# Mutational analysis of a minibinder against a DUF2218 domain-containing protein

The starting design was a helical minibinder of 87 residues that could not be placed reliably on its target, a DUF2218 domain-containing protein from Actinomycetes. All structures and binding effects described here were computed, and none was measured.

Target sequence (possibly a single domain): MPQAHAEVRTERAQRYLKQLASHLGERCEITEETDSTRITLPQDRATGHCLLTPRAETLTLHAEADTADDLASVQDVIGRHLERFGERDGLTVAWSAEQPQQ

Starting binder sequence: PNLKEILDNENASFEEKYNALLELYNLIKNSEDEKELLKFFDLYDEKVIQLPEEQGWSKEAIKEKEREFEKEFPDFKRKKAEIIRRD

The two are predicted to dock like this:
Amino acid sequence: MPQAHAEVRTERAQRYLKQLASHLGERCEITEETDSTRITLPQDRATGHCLLTPRAETLTLHAEADTADDLASVQDVIGRHLERFGERDGLTVAWSAEQPQQ
Amino acid sequence: PNLKEILDNENASFEEKYNALLELYNLIKNSEDEKELLKFFDLYDEKVIQLPEEQGWSKEAIKEKEREFEKEFPDFKRKKAEIIRRD
């Protein structure tokens, strides 16, 4: 299954996650999990999701999708919104295909 | 001070920031640049909704402030939703 990982360095992980979920909730399914939030793209757009885990100094992103094209859609939606929200902080999202040990 | 300085000032009161948002939106509401409007909507959500929530405001108090903004700009809610959906 296609997947990608990113670690976004920020001390404002909770704030950005809340902002992202509020913004994307207009068209995406938002599911709260124990320590994470899952954002699932609408099925007519792509079959994929991103799991976001806030920590003290990072926001961890894990994107999964059925195809490479769907994965690219997940990455684009999550990445461009986060980068816009965090523009003043210089926030960047760099995706890796490497699977995390966690 | 200009509107952006007020909005970036951590020491400005909620009412000062809220009034700055009203003035800023009045200046840009007819902009053809949807990215400019999206940045405004991000700022509005931060200052009017998220920050008050973190500071312990009730949902009712926050909704009252949203309704006041929408009374000043009757198309605000609809326009915001339409542009966000395209984003």
């Amino acid at each position: 299954m296609p997947q990608a990982h990113a670690e976004v360095r920020t001390e404002r992980a909770q704030r950005y996650l809340k902002q992202l979920a509020s913004h994307l909730g207009e068209r995406c399914e938002i599911t709260e999990e124990t320590d994470s939030t899952r954002i699932t793209l609408p099925q007519d757009r792509a079959t994929g999701h991103c799991l976001l885990t806030p920590r003290a100094e990072t926001l961890t992103l894990h994107a999964e999708a059925d195809t490479a094209d769907d994965l690219a859609s997940v990455q684009d939606v999550i990445g461009r919104h986060l980068e816009r929200f965090g523009e003043r902080d210089g926030l960047t999202v760099a995706w890796s295909a490497e699977q995390p040990q966690q | 001070p200009n509107l952006k300085e007020i909005l970036d000032n951590e020491n400005a009161s909620f009412e000062e920031k809220y009034n700055a948002l009203l003035e800023l939106y009045n200046l840009i509401k007819n902009s053809e640049d949807e990215k400019e409007l999206l940045k405004f909507f991000d700022l509005y959500d931060e200052k009017v909704i998220q920050l008050p929530e973190e500071q312990g405001w009730s949902k009712e108090a926050i909704k009252e402030k949203e309704r006041e903004f929408e009374k000043e700009f009757p198309d605000f809610k609809r326009k915001k939703a339409e542009i966000i959906r395209r984003d």

## D87Q

The first candidate, D87Q, was predicted to impair binding. It removed a side-chain charge from the binder's C-terminal residue, but neither design had a well-defined binding mode, so contacts could not explain the loss.

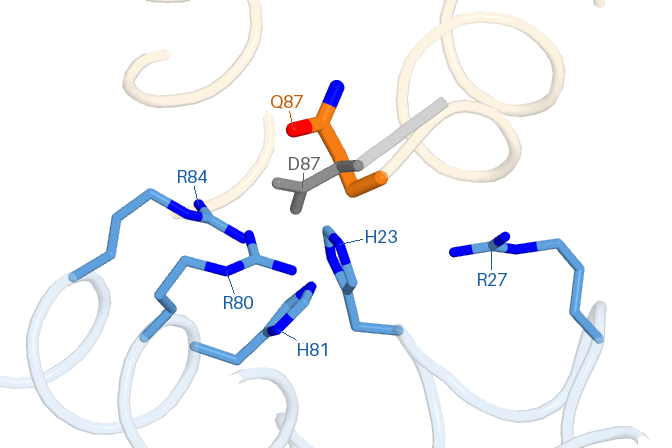
D87Q with target His23, Arg27, Arg80, His81 and Arg84; close-ups show the old side chain in gray, the new one in orange and target residues in blue. Dashes in these pictures mark polar contacts in a single prediction; the text counts only contacts that most of the models share.

## R86E/D87Y

R86E/D87Y was predicted to be deleterious relative to the starting design. It reversed a charge at the end of binder helix 5 and made the terminal residue aromatic. Placement on the target remained uncertain.

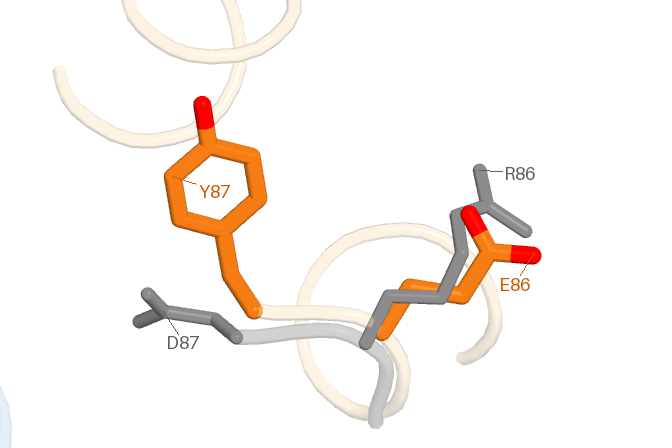
R86E/D87Y, with the old binder superimposed on the new pose and no target residue close enough to draw.

## Q50S

Q50S was predicted to be neutral. A smaller polar side chain at this position in binder helix 3 left the binding mode unresolved, and the mutation was not retained.

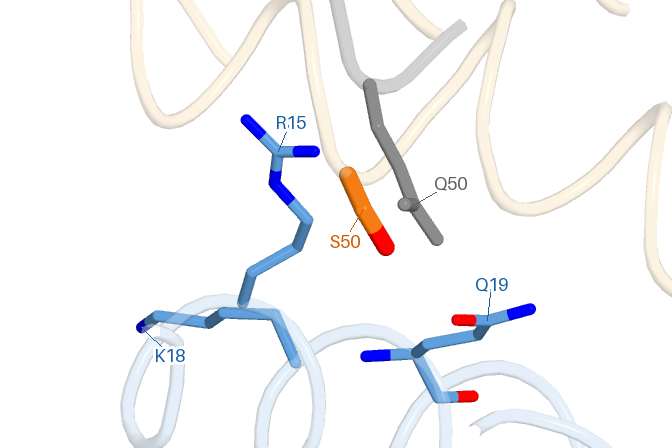
Q50S with target Arg15, Lys18 and Gln19.

## E66M

With E66M, predicted binding was essentially unchanged. Exchanging an acid for a flexible hydrophobic residue in binder helix 4 produced no reliable interface.

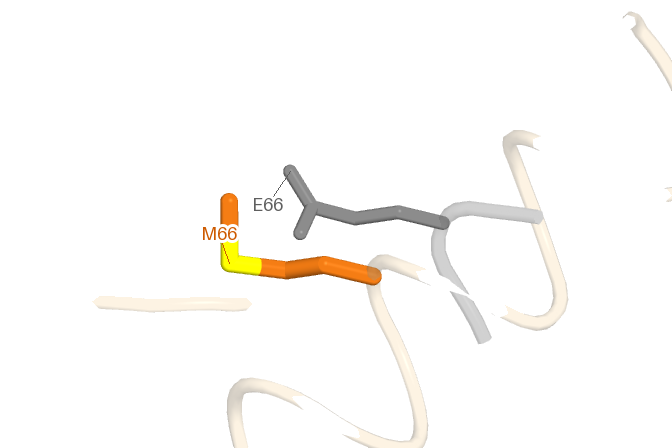
E66M, with no target residue within drawing range.

## E46Y/E53M

The E46Y/E53M candidate was predicted to bind more weakly. It replaced two acids in binder helix 3 with uncharged residues, but no dependable contacts were available to interpret. The starting design remained the running best.

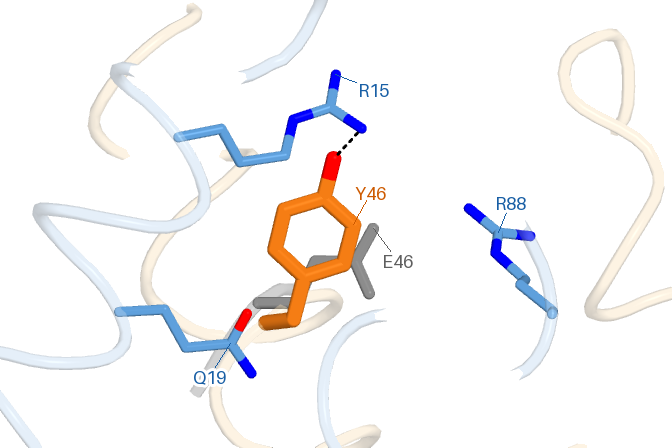
E46Y with target Arg15, Gln19 and Arg88.

## Q50V

Q50V was predicted to improve binding greatly and became the running best. The binder now adopted a defined pose, with its Val50 resting against target Lys18 and Gln19. Because serine had made no difference here, the gain probably reflected hydrophobic contact with the aliphatic portions of these side chains, beyond simple removal of glutamine.

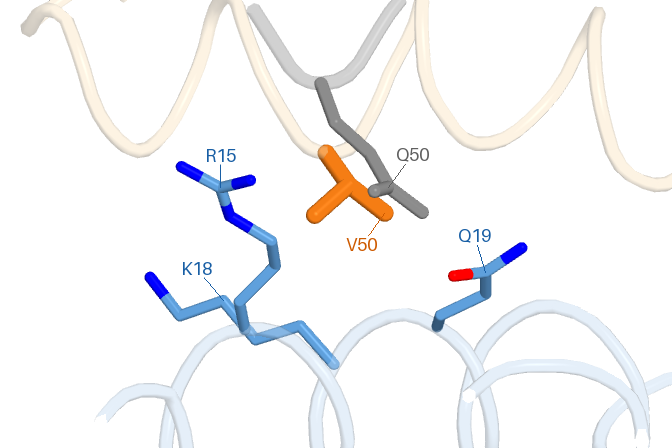
Q50V with target Arg15, Lys18 and Gln19.

## V50F

V50F was predicted to be beneficial and was carried forward. The phenyl ring kept valine's contacts with target Lys18 and Gln19 and also reached Arg15. Binder Glu46 gained a salt bridge to that arginine, while binder Asp42 lost a backbone hydrogen bond to target Gln19 and binder Glu53 stopped packing against target Lys18. The added interactions with Arg15 apparently outweighed these losses.

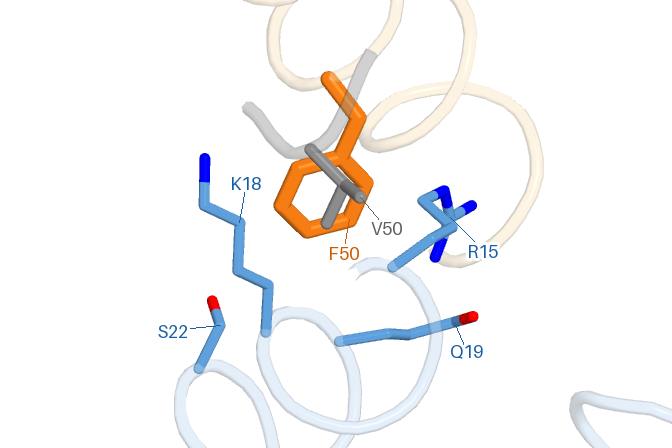
V50F with target Arg15, Lys18, Gln19 and Ser22.

## E53W

E53W was predicted to be strongly deleterious and was discarded. In binder helix 3, Glu53 had formed a salt bridge with target Lys18, whereas tryptophan lay against target Arg15 and Lys18. The bridge from binder Glu46 to Arg15 also disappeared. In this background, aromatic packing seemingly could not compensate for the lost charge pairing.

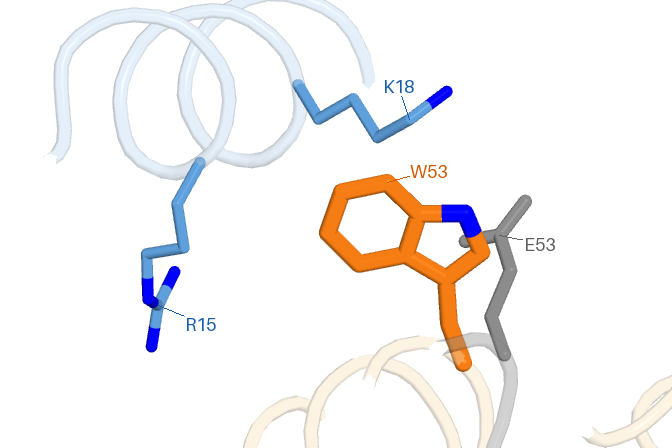
E53W with target Arg15 and Lys18.

## Y44F/F50V/L51I/E53W

The Y44F/F50V/L51I/E53W candidate was predicted to bind more tightly and became the running best. Within binder helix 3, Val50 covered target Arg15, Lys18 and Gln19 as phenylalanine had, and Ile51 reached Arg15 where leucine had made no stable contact. Trp53 replaced the salt bridge to target Lys18 with packing against Gln14 and Lys18. Position 44 made no persistent contact before or after.

Binder Asp42 also regained its backbone hydrogen bond to target Gln19, and binder Glu46 switched from target Arg15 to Arg88. The smaller residue at position 50 may have let tryptophan settle differently, although no single mutation could be credited.

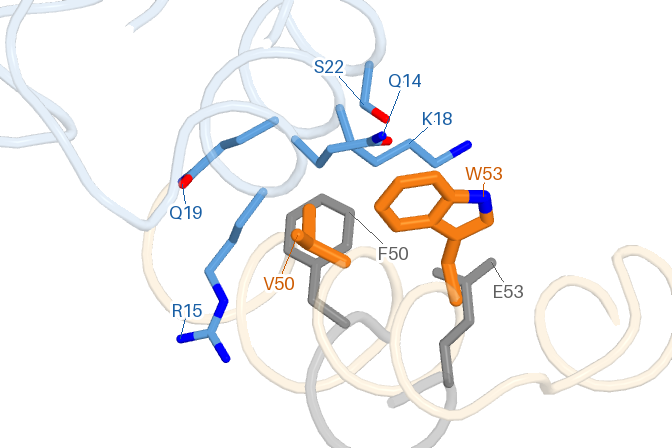
F50V and E53W with target Gln14, Arg15, Lys18, Gln19 and Ser22.

## K47A/E66Q

K47A/E66Q was predicted to improve binding, and both mutations entered the running best. Neither position, in binder helices 3 and 4 respectively, engaged the target consistently in either design. Contacts therefore did not explain the gain, and the two contributions were not separated.

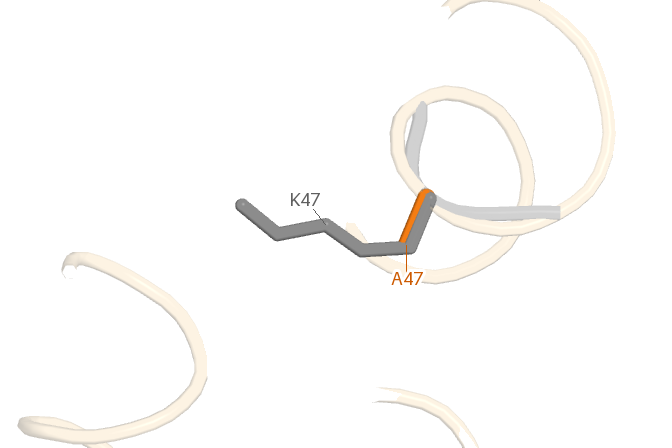
K47A, with no target residue near enough to show.

## D42A/E46F/I51V/E54D

D42A/E46F/I51V/E54D was predicted to impair binding severely and was not kept. Binder Asp42, Glu46 and Glu54 had paired with target Arg84, Arg88 and Arg15, respectively. Asp42 had also contacted target Gln19 and Phe85, and binder Ile51 had leaned against Arg15. The mutant could no longer be positioned reliably. Removing acids opposite a basic surface plausibly contributed, but the individual effects were confounded.

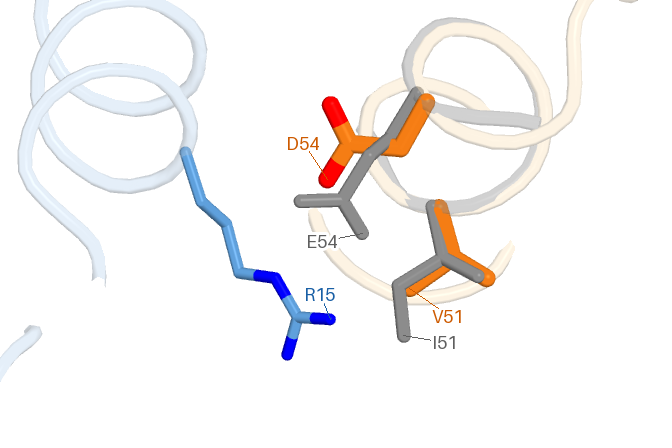
I51V and E54D with target Arg15, the variant superimposed on the earlier design's pose.

## E54Q

The predicted effect of E54Q was neutral, leaving the running best unchanged. Glu54 in binder helix 3 had formed a salt bridge with target Arg15, which the similarly sized glutamine only grazed. That charge pair thus appeared dispensable.

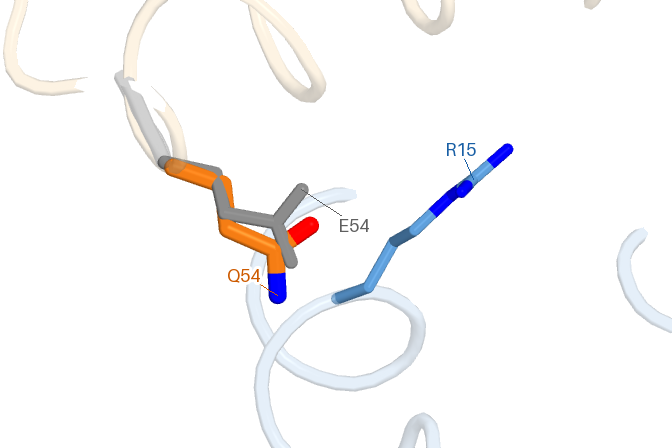
E54Q with target Arg15.

## D42G

The D42G candidate was predicted to bind far more weakly and was set aside. Glycine preserved the backbone hydrogen bond to target Gln19 but lost the salt bridge to Arg84 and the packing against Phe85, and the binder shifted. The aspartate side chain probably anchored the pose, although glycine may also have destabilized binder helix 3.

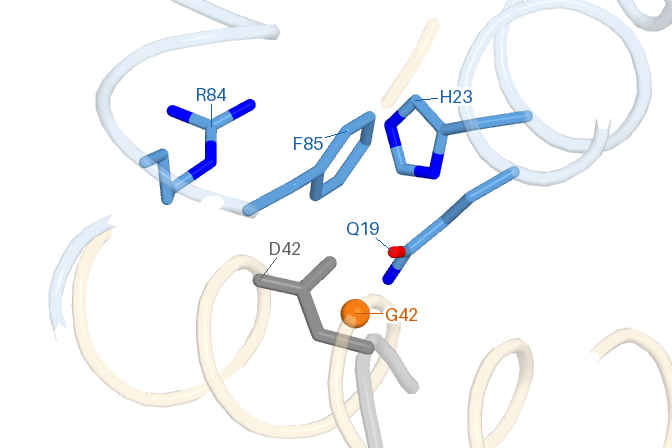
D42G with target Gln19, His23, Arg84 and Phe85.

## L38E

L38E was predicted to be deleterious and was not adopted. Leu38 in binder helix 3 had made only glancing contact with target His23 and Arg84, whereas glutamate formed a salt bridge to Arg84. Since binder Asp42 and Asp87 already paired with that arginine, another acid may have crowded negative charge around it.

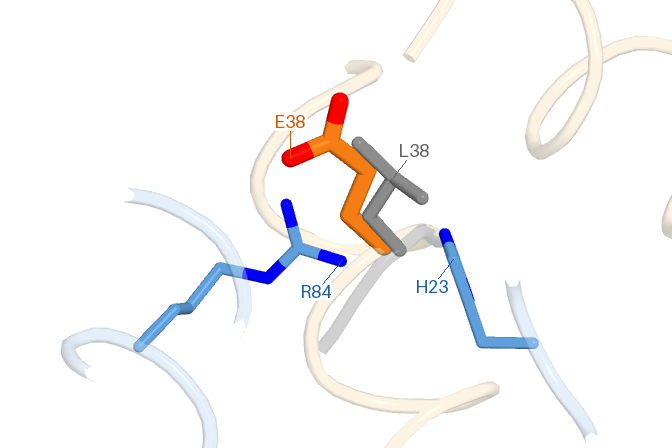
L38E with target His23 and Arg84.

## I84R

Weaker binding was predicted for I84R, so isoleucine was retained. Ile84 in binder helix 5 had packed against target His23 and Glu26. Arginine kept the His23 contact and added a hydrogen bond to it, but lost the packing against Glu26 without forming a salt bridge. Compact hydrophobic packing seemed to suit this site better.

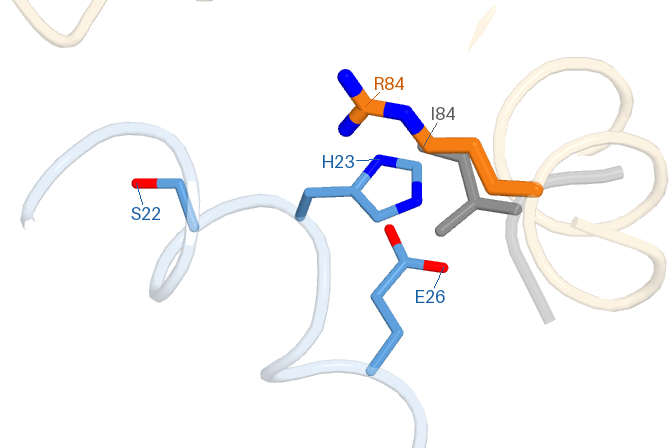
I84R with target Ser22, His23 and Glu26.

## E54D

E54D was predicted to be strongly deleterious and was rejected. Aspartate maintained the salt bridge to target Arg15 and also packed against it, while binder Ile51 lost its Arg15 contact and binder Asp87 gained packing against target His23. Given that glutamine was tolerated, length appeared more important than charge: the shorter side chain may have drawn Arg15 away from Ile51.

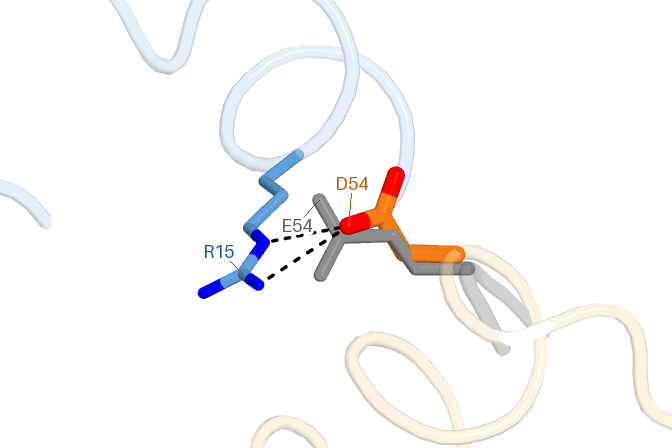
E54D with target Arg15.

## Y44F/K47A/Q50V/L51I/E53W/E66Q and the target's preferences

The overall best design carried Y44F/K47A/Q50V/L51I/E53W/E66Q. It had a confidently modelled interface and was predicted to bind far more tightly than the starting design.

Final binder sequence: PNLKEILDNENASFEEKYNALLELYNLIKNSEDEKELLKFFDLFDEAVIVIPWEQGWSKEAIKEKQREFEKEFPDFKRKKAEIIRRD

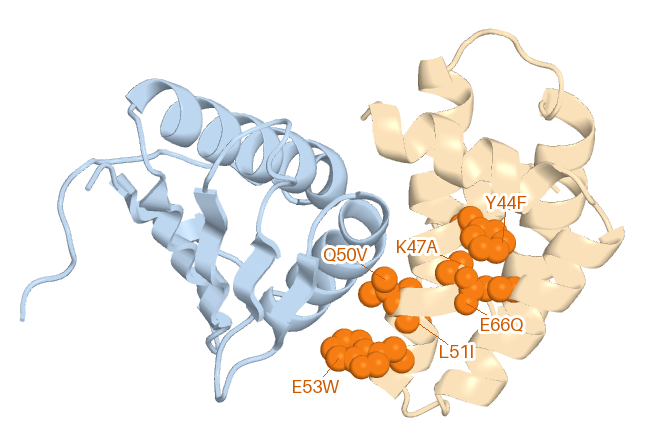
The final complex, with the target in pale blue, the binder in pale orange and side chains that differ from the start as orange spheres.

The predictions favored hydrophobic packing against the target's long polar side chains, supported by acids facing its arginines. In binder helix 3, Val50, Ile51 and Trp53 together covered target Gln14, Arg15, Lys18 and Gln19. Position 50 preferred a hydrophobic residue, either valine or phenylalanine, while Trp53 was accommodated only alongside Phe44, Val50 and Ile51. Position 54 suited a side chain as long as glutamate or glutamine.

Among the binder's acids, Asp42 had the clearest support, engaging target Gln19, Arg84 and Phe85. Binder Asp87 bound target His23, Arg80, His81 and Arg84 through polar contacts, and nearby a hydrophobic Ile84 was preferred against target His23 and Glu26. Further salt bridges, not tested individually, linked binder Asp8 and Glu46 to target Arg88, binder Glu10 to target Arg12, and binder Arg85 to target Glu26.

The predictions argued against removing the binder's Asp42 side chain, shortening Glu54, or introducing Trp53 alone beside Phe50. Replacing Asp87 was also disfavored, though tried only in the starting design. Glutamate at position 38 and arginine at position 84 were likewise best avoided, as each added a polar bond yet weakened predicted binding.